# Mutating a minibinder against a general stress protein

The target was a general stress protein from Myxococcota, or possibly one domain of it.

Target sequence: MTDERISENRARFTDILDSFDDAMLVTRDRGGAPRARPMHIAKRTVDGDLWFATSDESGKMSELEQDPRAAVTLQSKDAFVSITGRGQVVRDRSAIEEIWSPAMKAWFPEGKDDPNLTVLRFRAERGEYWDMRGMNKISYVYEAAKAIAKGERIESEREHHGELSL

Starting minibinder: MNPKENMKRTAEELAADLTPEDKKEVLKLLAKNLKEVDEIEAKHPGLDAPGWQVVIAHHMKEIEELVEKLREERAQ

Predicted starting complex, target first:
């Protein structure tokens, strides 16, 4: 893959991520089974890191300490993202202060010191996206049907699908 | 925890330095959002804590964005 294509994929990936407020975080439980739950994205960085603030009343986030392997998925009607990486519970005070916003008092009423507040950092390692925003849906369905009939990839795949290492 | 009361208090705190007219606009959106939260609760009484956190965060982001927009409009 050329350097220009890698840069385009990173830019598209970042742009797609900016359109989402929420994600599904996939972790592995004690037995190794995948578990997923919705998460509000508190912060994202240019490196592809995602930060989550969540209530961990059950202690379920300790699963990341046993097995940090994780995935994040994001989905809308016209964009899909799948990210493989590693998650960690963050206890560093300065990091918590950096992601905090005043609106978060609506669900963490004790503020930054709320005992239910758990901060997670997800470090992205590989990402894949499918971006059909602004696409003519009739044209895309036609191209998909044509590609399936021929056993080929969809003609517009280069513009709407990408992979990258992070 | 009383999530609607926390939403109301937080929205009022976010809007505290706005003009009375701008504060009315924020409180109007808050009232709409509280009604939507009531409707979600009626439809999904078994929604778990992570689900409720996402719902509340979504609605509070709308409030926060409106407040920021109003502040920018006044800061010429």
């Amino acid at each position: 893959m050329t350097d220009e294509r890698i840069s385009e994929n990173r830019a598209r990936f970042t742009d797609i991520l900016d359109s989402f407020d929420d994600a599904m975080l996939v972790t592995r439980d004690r037995g190794g089974a995948p578990r997923a739950r919705p998460m509000h994205i508190a912060k994202r960085t240019v490196d592809g890191d995602l930060w989550f603030a969540t209530s961990d009343e059950s202690g379920k986030m300790s699963e990341l300490e046993q097995d940090p392997r994780a995935a994040v998925t994001l989905q809308s009607k016209d964009a899909f993202v799948s990210i493989t990486g590693r998650g960690q519970v963050v206890r560093d005070r300065s990091a918590i202060e950096e992601i905090w916003s005043p609106a978060m008092k609506a669900w963490f009423p004790e503020g930054k010191d709320d005992p239910n507040l758990t901060v997670l950092r997800f470090r992205a390692e590989r990402g894949e996206y499918w971006d059909m925003r602004g696409m003519n849906k009739i044209s895309y369905v036609y191209e998909a049907a044509k590609a399936i009939a021929k056993g080929e990839r969809i003609e517009s795949e280069r513009e709407h699908h990408g992979e990258l290492s992070l | 925890m009383n999530p609607k009361e926390n939403m109301k208090r937080t929205a009022e705190e976010l809007a505290a330095d706005l003009t009375p007219e701008d504060k009315k606009e924020v409180l109007k959106l808050l009232a709409k959002n509280l009604k939507e939260v009531d409707e979600i609760e009626a439809k999904h009484p078994g929604l778990d804590a992570p689900g409720w956190q996402v719902v509340i965060a979504h609605h509070m982001k709308e409030i926060e964005e409106l407040v920021e927009k109003l502040r920018e409009e006044r800061a010429q």

All structures and outcomes here were computed rather than measured, so real binding may differ.

## 1. M1F+H58N

The binder's first residue, M1, lay against the target's W107, while H58, in binder helix 3, had no consistent partner. M1F+H58N brought a large increase in predicted binding and became the incumbent, the design to build on and beat.

F1 kept W107 and also reached target P109, and N58 formed hydrogen bonds with target D22 and H40. Binder P3 and W52 joined in around W107 as A57 and M60 let go. The aromatic packing, the new hydrogen bonds or both could explain the gain.

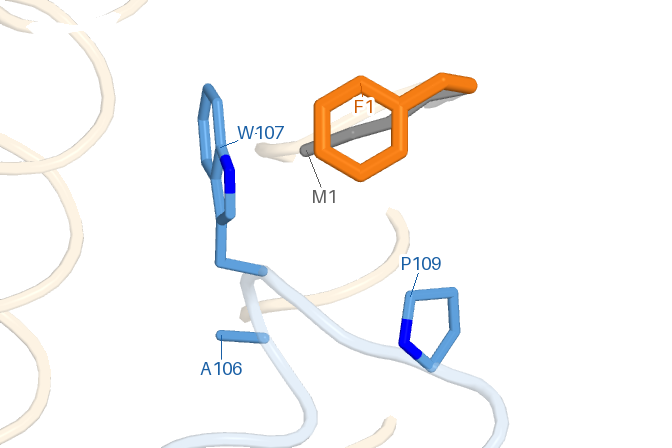
M1F, with the old side chain in gray, the new one in orange and target residues A106, W107 and P109 in blue. Throughout, dashed lines are the polar contacts of just the one model drawn; the text counts only contacts that most of the models share.

## 2. E13V+E64L

In binder helix 1, E13 made a salt bridge with target K105, and in helix 3, E64 rested on target A103. E13V+E64L was expected to weaken the complex greatly and was dropped.

The model could not place this mutant reliably. Valine cannot form a salt bridge, which is a plausible cost, though the leucine may also have mattered.

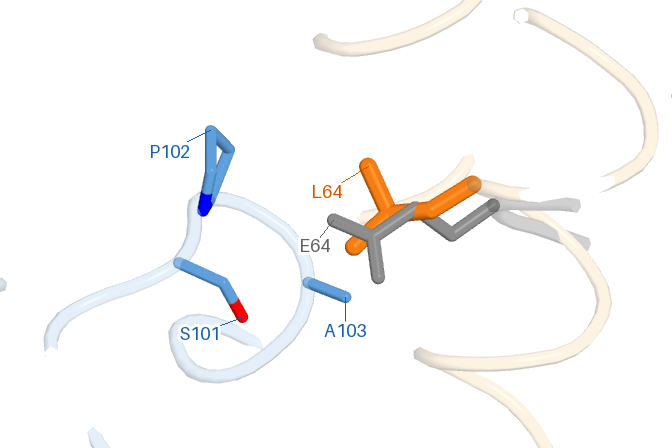
E64L, overlaid on the incumbent's pose, with target S101, P102 and A103.

## 3. Q53H+N58S

In helix 3, Q53 hydrogen-bonded to target T54 and the backbone of A53, and touched W107. Binder N58 held target D22 and H40. The model predicted impaired binding for Q53H+N58S, so the incumbent stayed.

H53 traded the hydrogen bonds for packing against target W107 and F108, while S58 only grazed D22 and H40. Serine was probably too short to do asparagine's job.

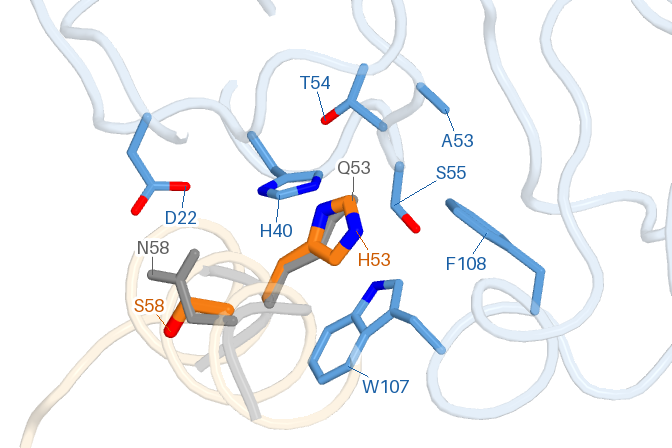
Q53H+N58S with target D22, H40, A53, T54, W107 and F108.

## 4. N6I+A57S

N6, in helix 1, touched target A106 and hydrogen-bonded to its backbone, and A57, in helix 3, sat against target H40. Predicted binding fell steeply with N6I+A57S, and the pair was discarded.

No trustworthy pose emerged to show why. Isoleucine lacks asparagine's hydrogen-bonding amide, and serine adds a hydroxyl that is costly to bury, so either could have hurt.

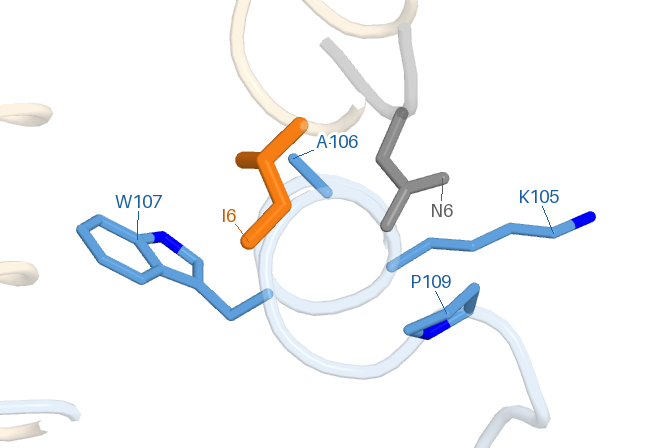
N6I beside target K105, A106, W107 and P109.

## 5. P3M+M60V

P3, early in helix 1, touched target W107, and M60, in helix 3, touched target A106. P3M+M60V was expected to give a much weaker complex and was not kept.

M3 found no lasting partner, although V60 contacted both A103 and A106 on the target, and binder I56 gained A106. Losing the proline's packing may have contributed, but the contacts hardly explain so large a drop.

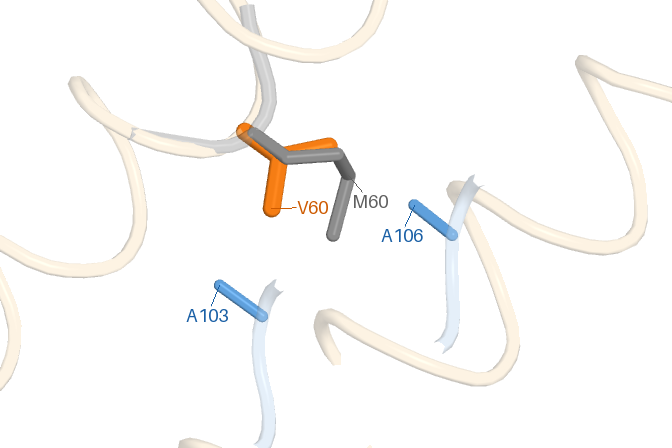
M60V with target A103 and A106.

## 6. A15G+N58H

A15, in helix 1, made no regular contact with the target, whereas N58 bonded to target D22 and H40. Modelled binding was poorer for A15G+N58H, leaving the incumbent in place.

The restored histidine merely brushed target D21 and D22, and binder P3 lost target W107. The missing hydrogen bonds are a likely cause, though glycine can also destabilize a helix.

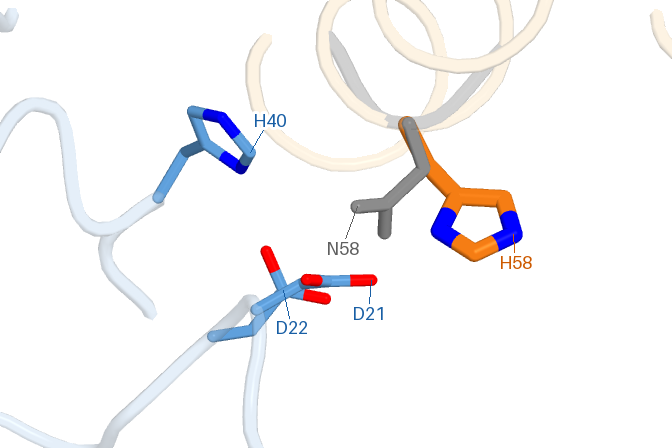
N58H with target D21, D22 and H40.

## 7. P50D

P50, in helix 3, leaned on target P38. Predicted binding increased with P50D, and this mutant became the incumbent.

D50 packed against target R37, hydrogen-bonded to target S58 and formed a salt bridge with target K60. Binder I56 also picked up target A106. As a lone mutation, P50D earns the credit, probably because a carboxylate suits this basic, polar patch in a way proline cannot.

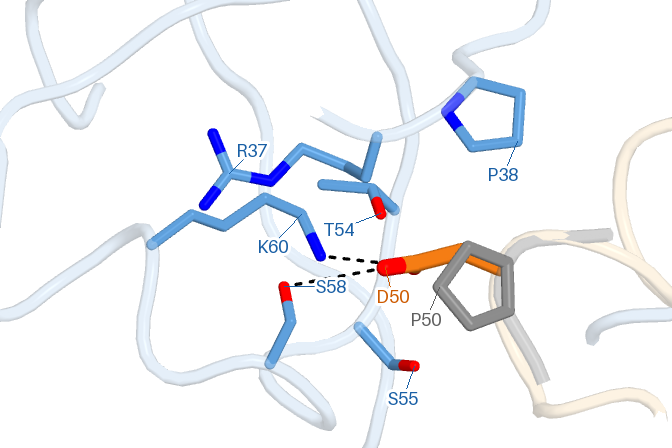
P50D among target R37, P38, S58 and K60.

## 8. F1Y+K61S

In the incumbent, F1 lay on target W107, and K61, in helix 3, made a salt bridge with target D21. F1Y+K61S was expected to weaken the complex and was set aside.

Y1 touched target P109 instead of W107, and S61 only skimmed target H40. The mutant had given up both an aromatic contact and a charge pair, and either might account for the decline.

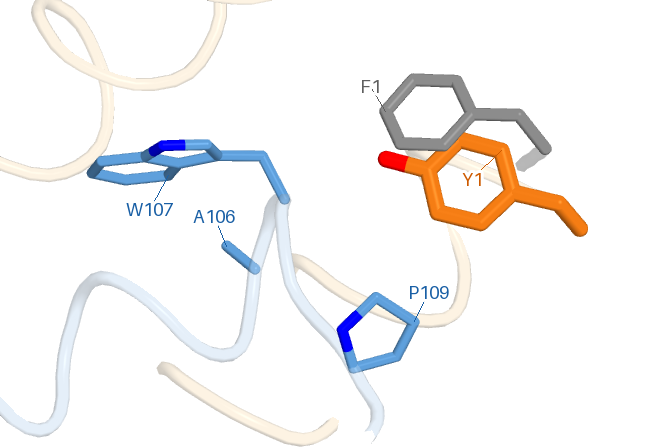
F1Y with target A106, W107 and P109.

## 9. N6G+L14T

Along helix 1, N6 touched target A106, and L14 covered target P102 and A103. The model predicted severely impaired binding for N6G+L14T, so neither was retained.

The pose was too uncertain to read. Glycine removes a side chain and threonine offers less nonpolar surface than leucine, so packing may have suffered. Both also favor helices less than the residues they replaced.

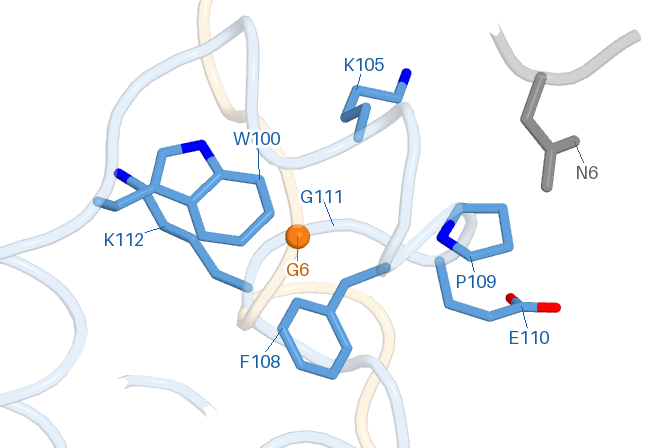
N6G, overlaid on the incumbent's pose, with target residues including K105, F108 and P109.

## 10. T10A+Q53H

T10, in helix 1, touched target A103 and A106 and hydrogen-bonded to the A106 backbone. Binder Q53 bonded to the backbone of target A53 and touched W107. T10A+Q53H raised predicted binding and took over as the incumbent.

A10 settled against target K105, and H53 against target W107 and F108. Binder M60 gained target A103, and binder E64 gained a hydrogen bond to target S101. The histidine ring plausibly suits its aromatic neighbors, and the smaller alanine may have let the helices reseat. Q53H had also appeared in the losing third mutant, which suggests that its companions mattered, but neither mutation was tested alone.

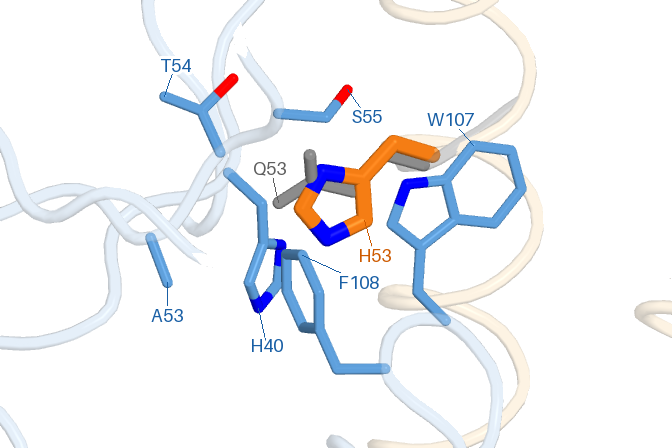
Q53H with target H40, A53, T54, W107 and F108.

## 11. P3Y+N58R

Binder P3 rested on target W107, and binder N58 still bridged target D22 and H40. P3Y+N58R was expected to loosen the complex, and the incumbent held.

Y3 kept W107, while R58 replaced the hydrogen bonds with a salt bridge to D22. Binder A57 and M60 gained W107, but W52 lost it and E64 lost target S101. Arginine's charge suited D22, yet it may have been too long to engage H40 as well.

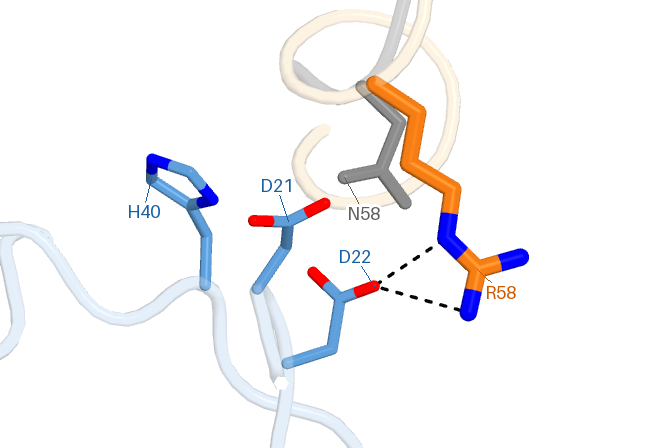
N58R with target D21, D22 and H40.

## 12. L14I+N58Q

L14 packed against target P102 and A103, while N58 had its usual target partners, D22 and H40. Modelled binding was far poorer for L14I+N58Q, and it was rejected.

I14 kept the same neighbors and binder A49 gained target W107, but Q58 bonded only to D22. An extra methylene may have spoiled the amide's fit, and isoleucine's branching may have altered the packing.

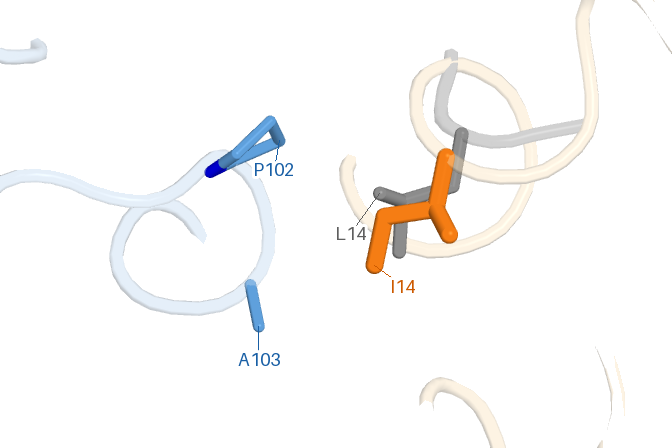
L14I with target P102 and A103.

## 13. M7L+E13D

In helix 1, M7 scarcely reached target A106, while E13 lay along target K105 and paired with its charge. M7L+E13D produced a large decrease in predicted binding and went no further.

There was no reliable pose. Aspartate keeps the charge but shortens the reach, so this result and the earlier E13V both fit a need for glutamate, although each came with a second mutation.

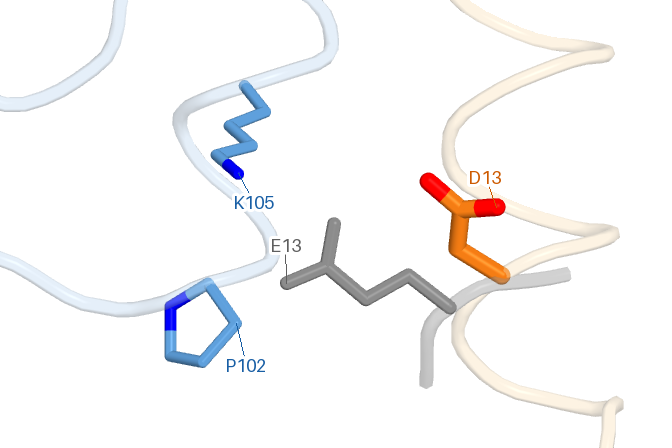
E13D with target P102 and K105.

## 14. F1H+P3G

Binder F1 and P3 both pressed against target W107. F1H+P3G was expected to weaken the complex substantially, so the incumbent remained.

H1 had no stable contact, G3 just grazed target A106, and binder W52 lost W107 too. New contacts from binder H53 and A57, including a hydrogen bond from H53 to W107, apparently did not compensate. The tryptophan seems to favor nonpolar cover from the binder's N-terminus.

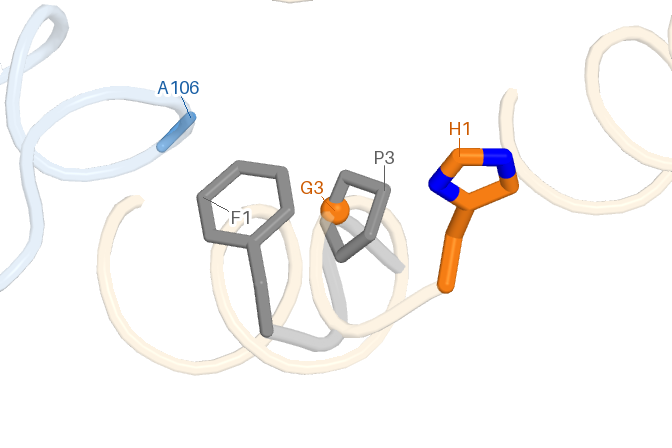
F1H+P3G near target A106, with the incumbent overlaid on the mutant's pose.

## 15. L14Y+M60W

L14 touched target P102 and A103, and M60 touched target A103 and A106. The model predicted badly impaired binding for L14Y+M60W, and both were abandoned.

It found no convincing arrangement for the complex. These positions faced small side chains on a target helix, where bulky rings may have forced the two proteins apart.

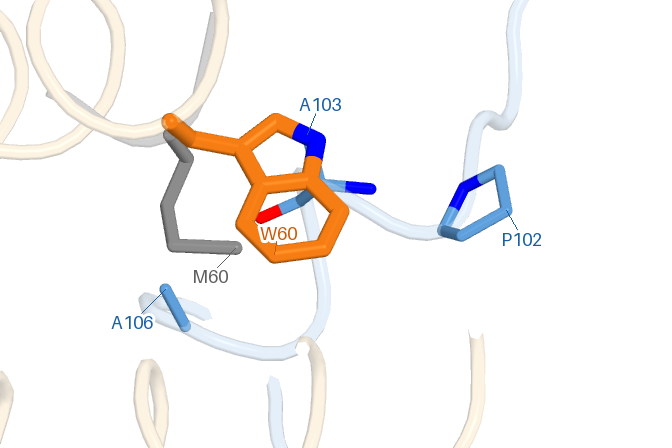
M60W with target P102, A103 and A106.

## 16. W52K+M60R

In helix 3, W52 lay against target W107, and M60 against target A103 and A106. Predicted binding dropped sharply with W52K+M60R, and the incumbent stood.

The pose was again unreliable. Both mutations put positive charge where nonpolar packing had been, and burying it would probably be costly.

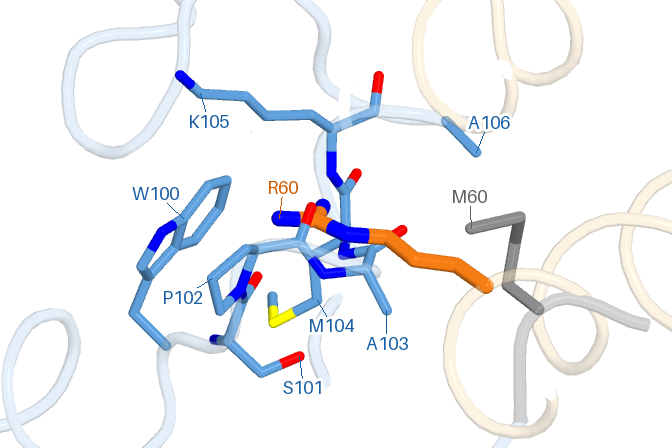
M60R, overlaid on the incumbent's pose, with target W100 through A106.

## 17. I56K

I56, in helix 3, nestled against target A106 and W107. I56K was expected to weaken the complex greatly and was not adopted.

K56 kept only W107. Binder F1 and W52 lost W107 and binder N58 lost its bond to target H40, although binder H53 gained contacts with target A53 and T54. This lone mutation suggests that a charge in the nonpolar patch can unsettle much of the interface.

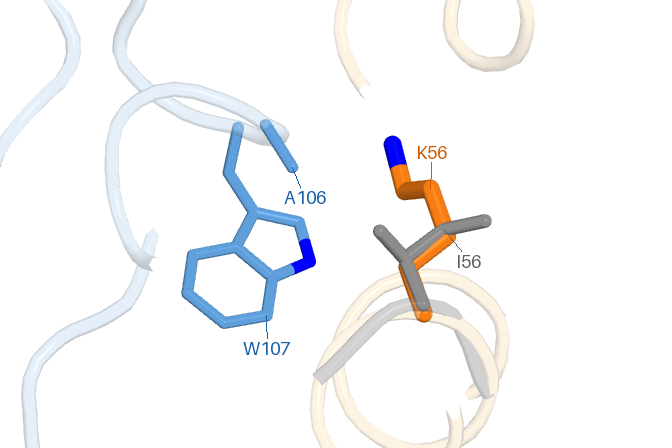
I56K with target A106 and W107.

## What this target wants

The best design was mutant 10, carrying M1F+T10A+P50D+Q53H+H58N. It was predicted to bind far better than the starting design, with a confidently modelled interface.

Final sequence: FNPKENMKRAAEELAADLTPEDKKEVLKLLAKNLKEVDEIEAKHPGLDADGWHVVIANHMKEIEELVEKLREERAQ

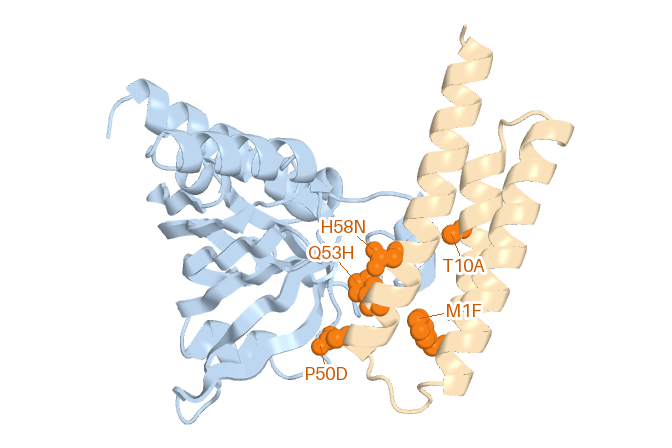
The final complex, with the target in pale blue, the binder in pale orange and side chains that differ from the start as orange spheres.

The predictions favored surrounding target W107 with rings and nonpolar side chains, supplied by binder F1, P3, W52, H53 and I56. Next door, target P102, A103 and A106 suited the medium-sized hydrophobic binder residues L14 and M60, with N6 and a small A10 alongside.

They also favored polar partners of the right charge and reach: aspartate at binder position 50 for target S58 and K60, asparagine at 58 for target D22 and H40, glutamate at 13 for target K105, and lysine at 61 for target D21.

The predictions argued against positive charge at binder positions 52, 56 and 60, bulky rings at 14 and 60, a more polar ring at 1, and even conservative replacements for E13, L14 or N58. That advice is firmest at positions 50 and 56, the only ones mutated on their own.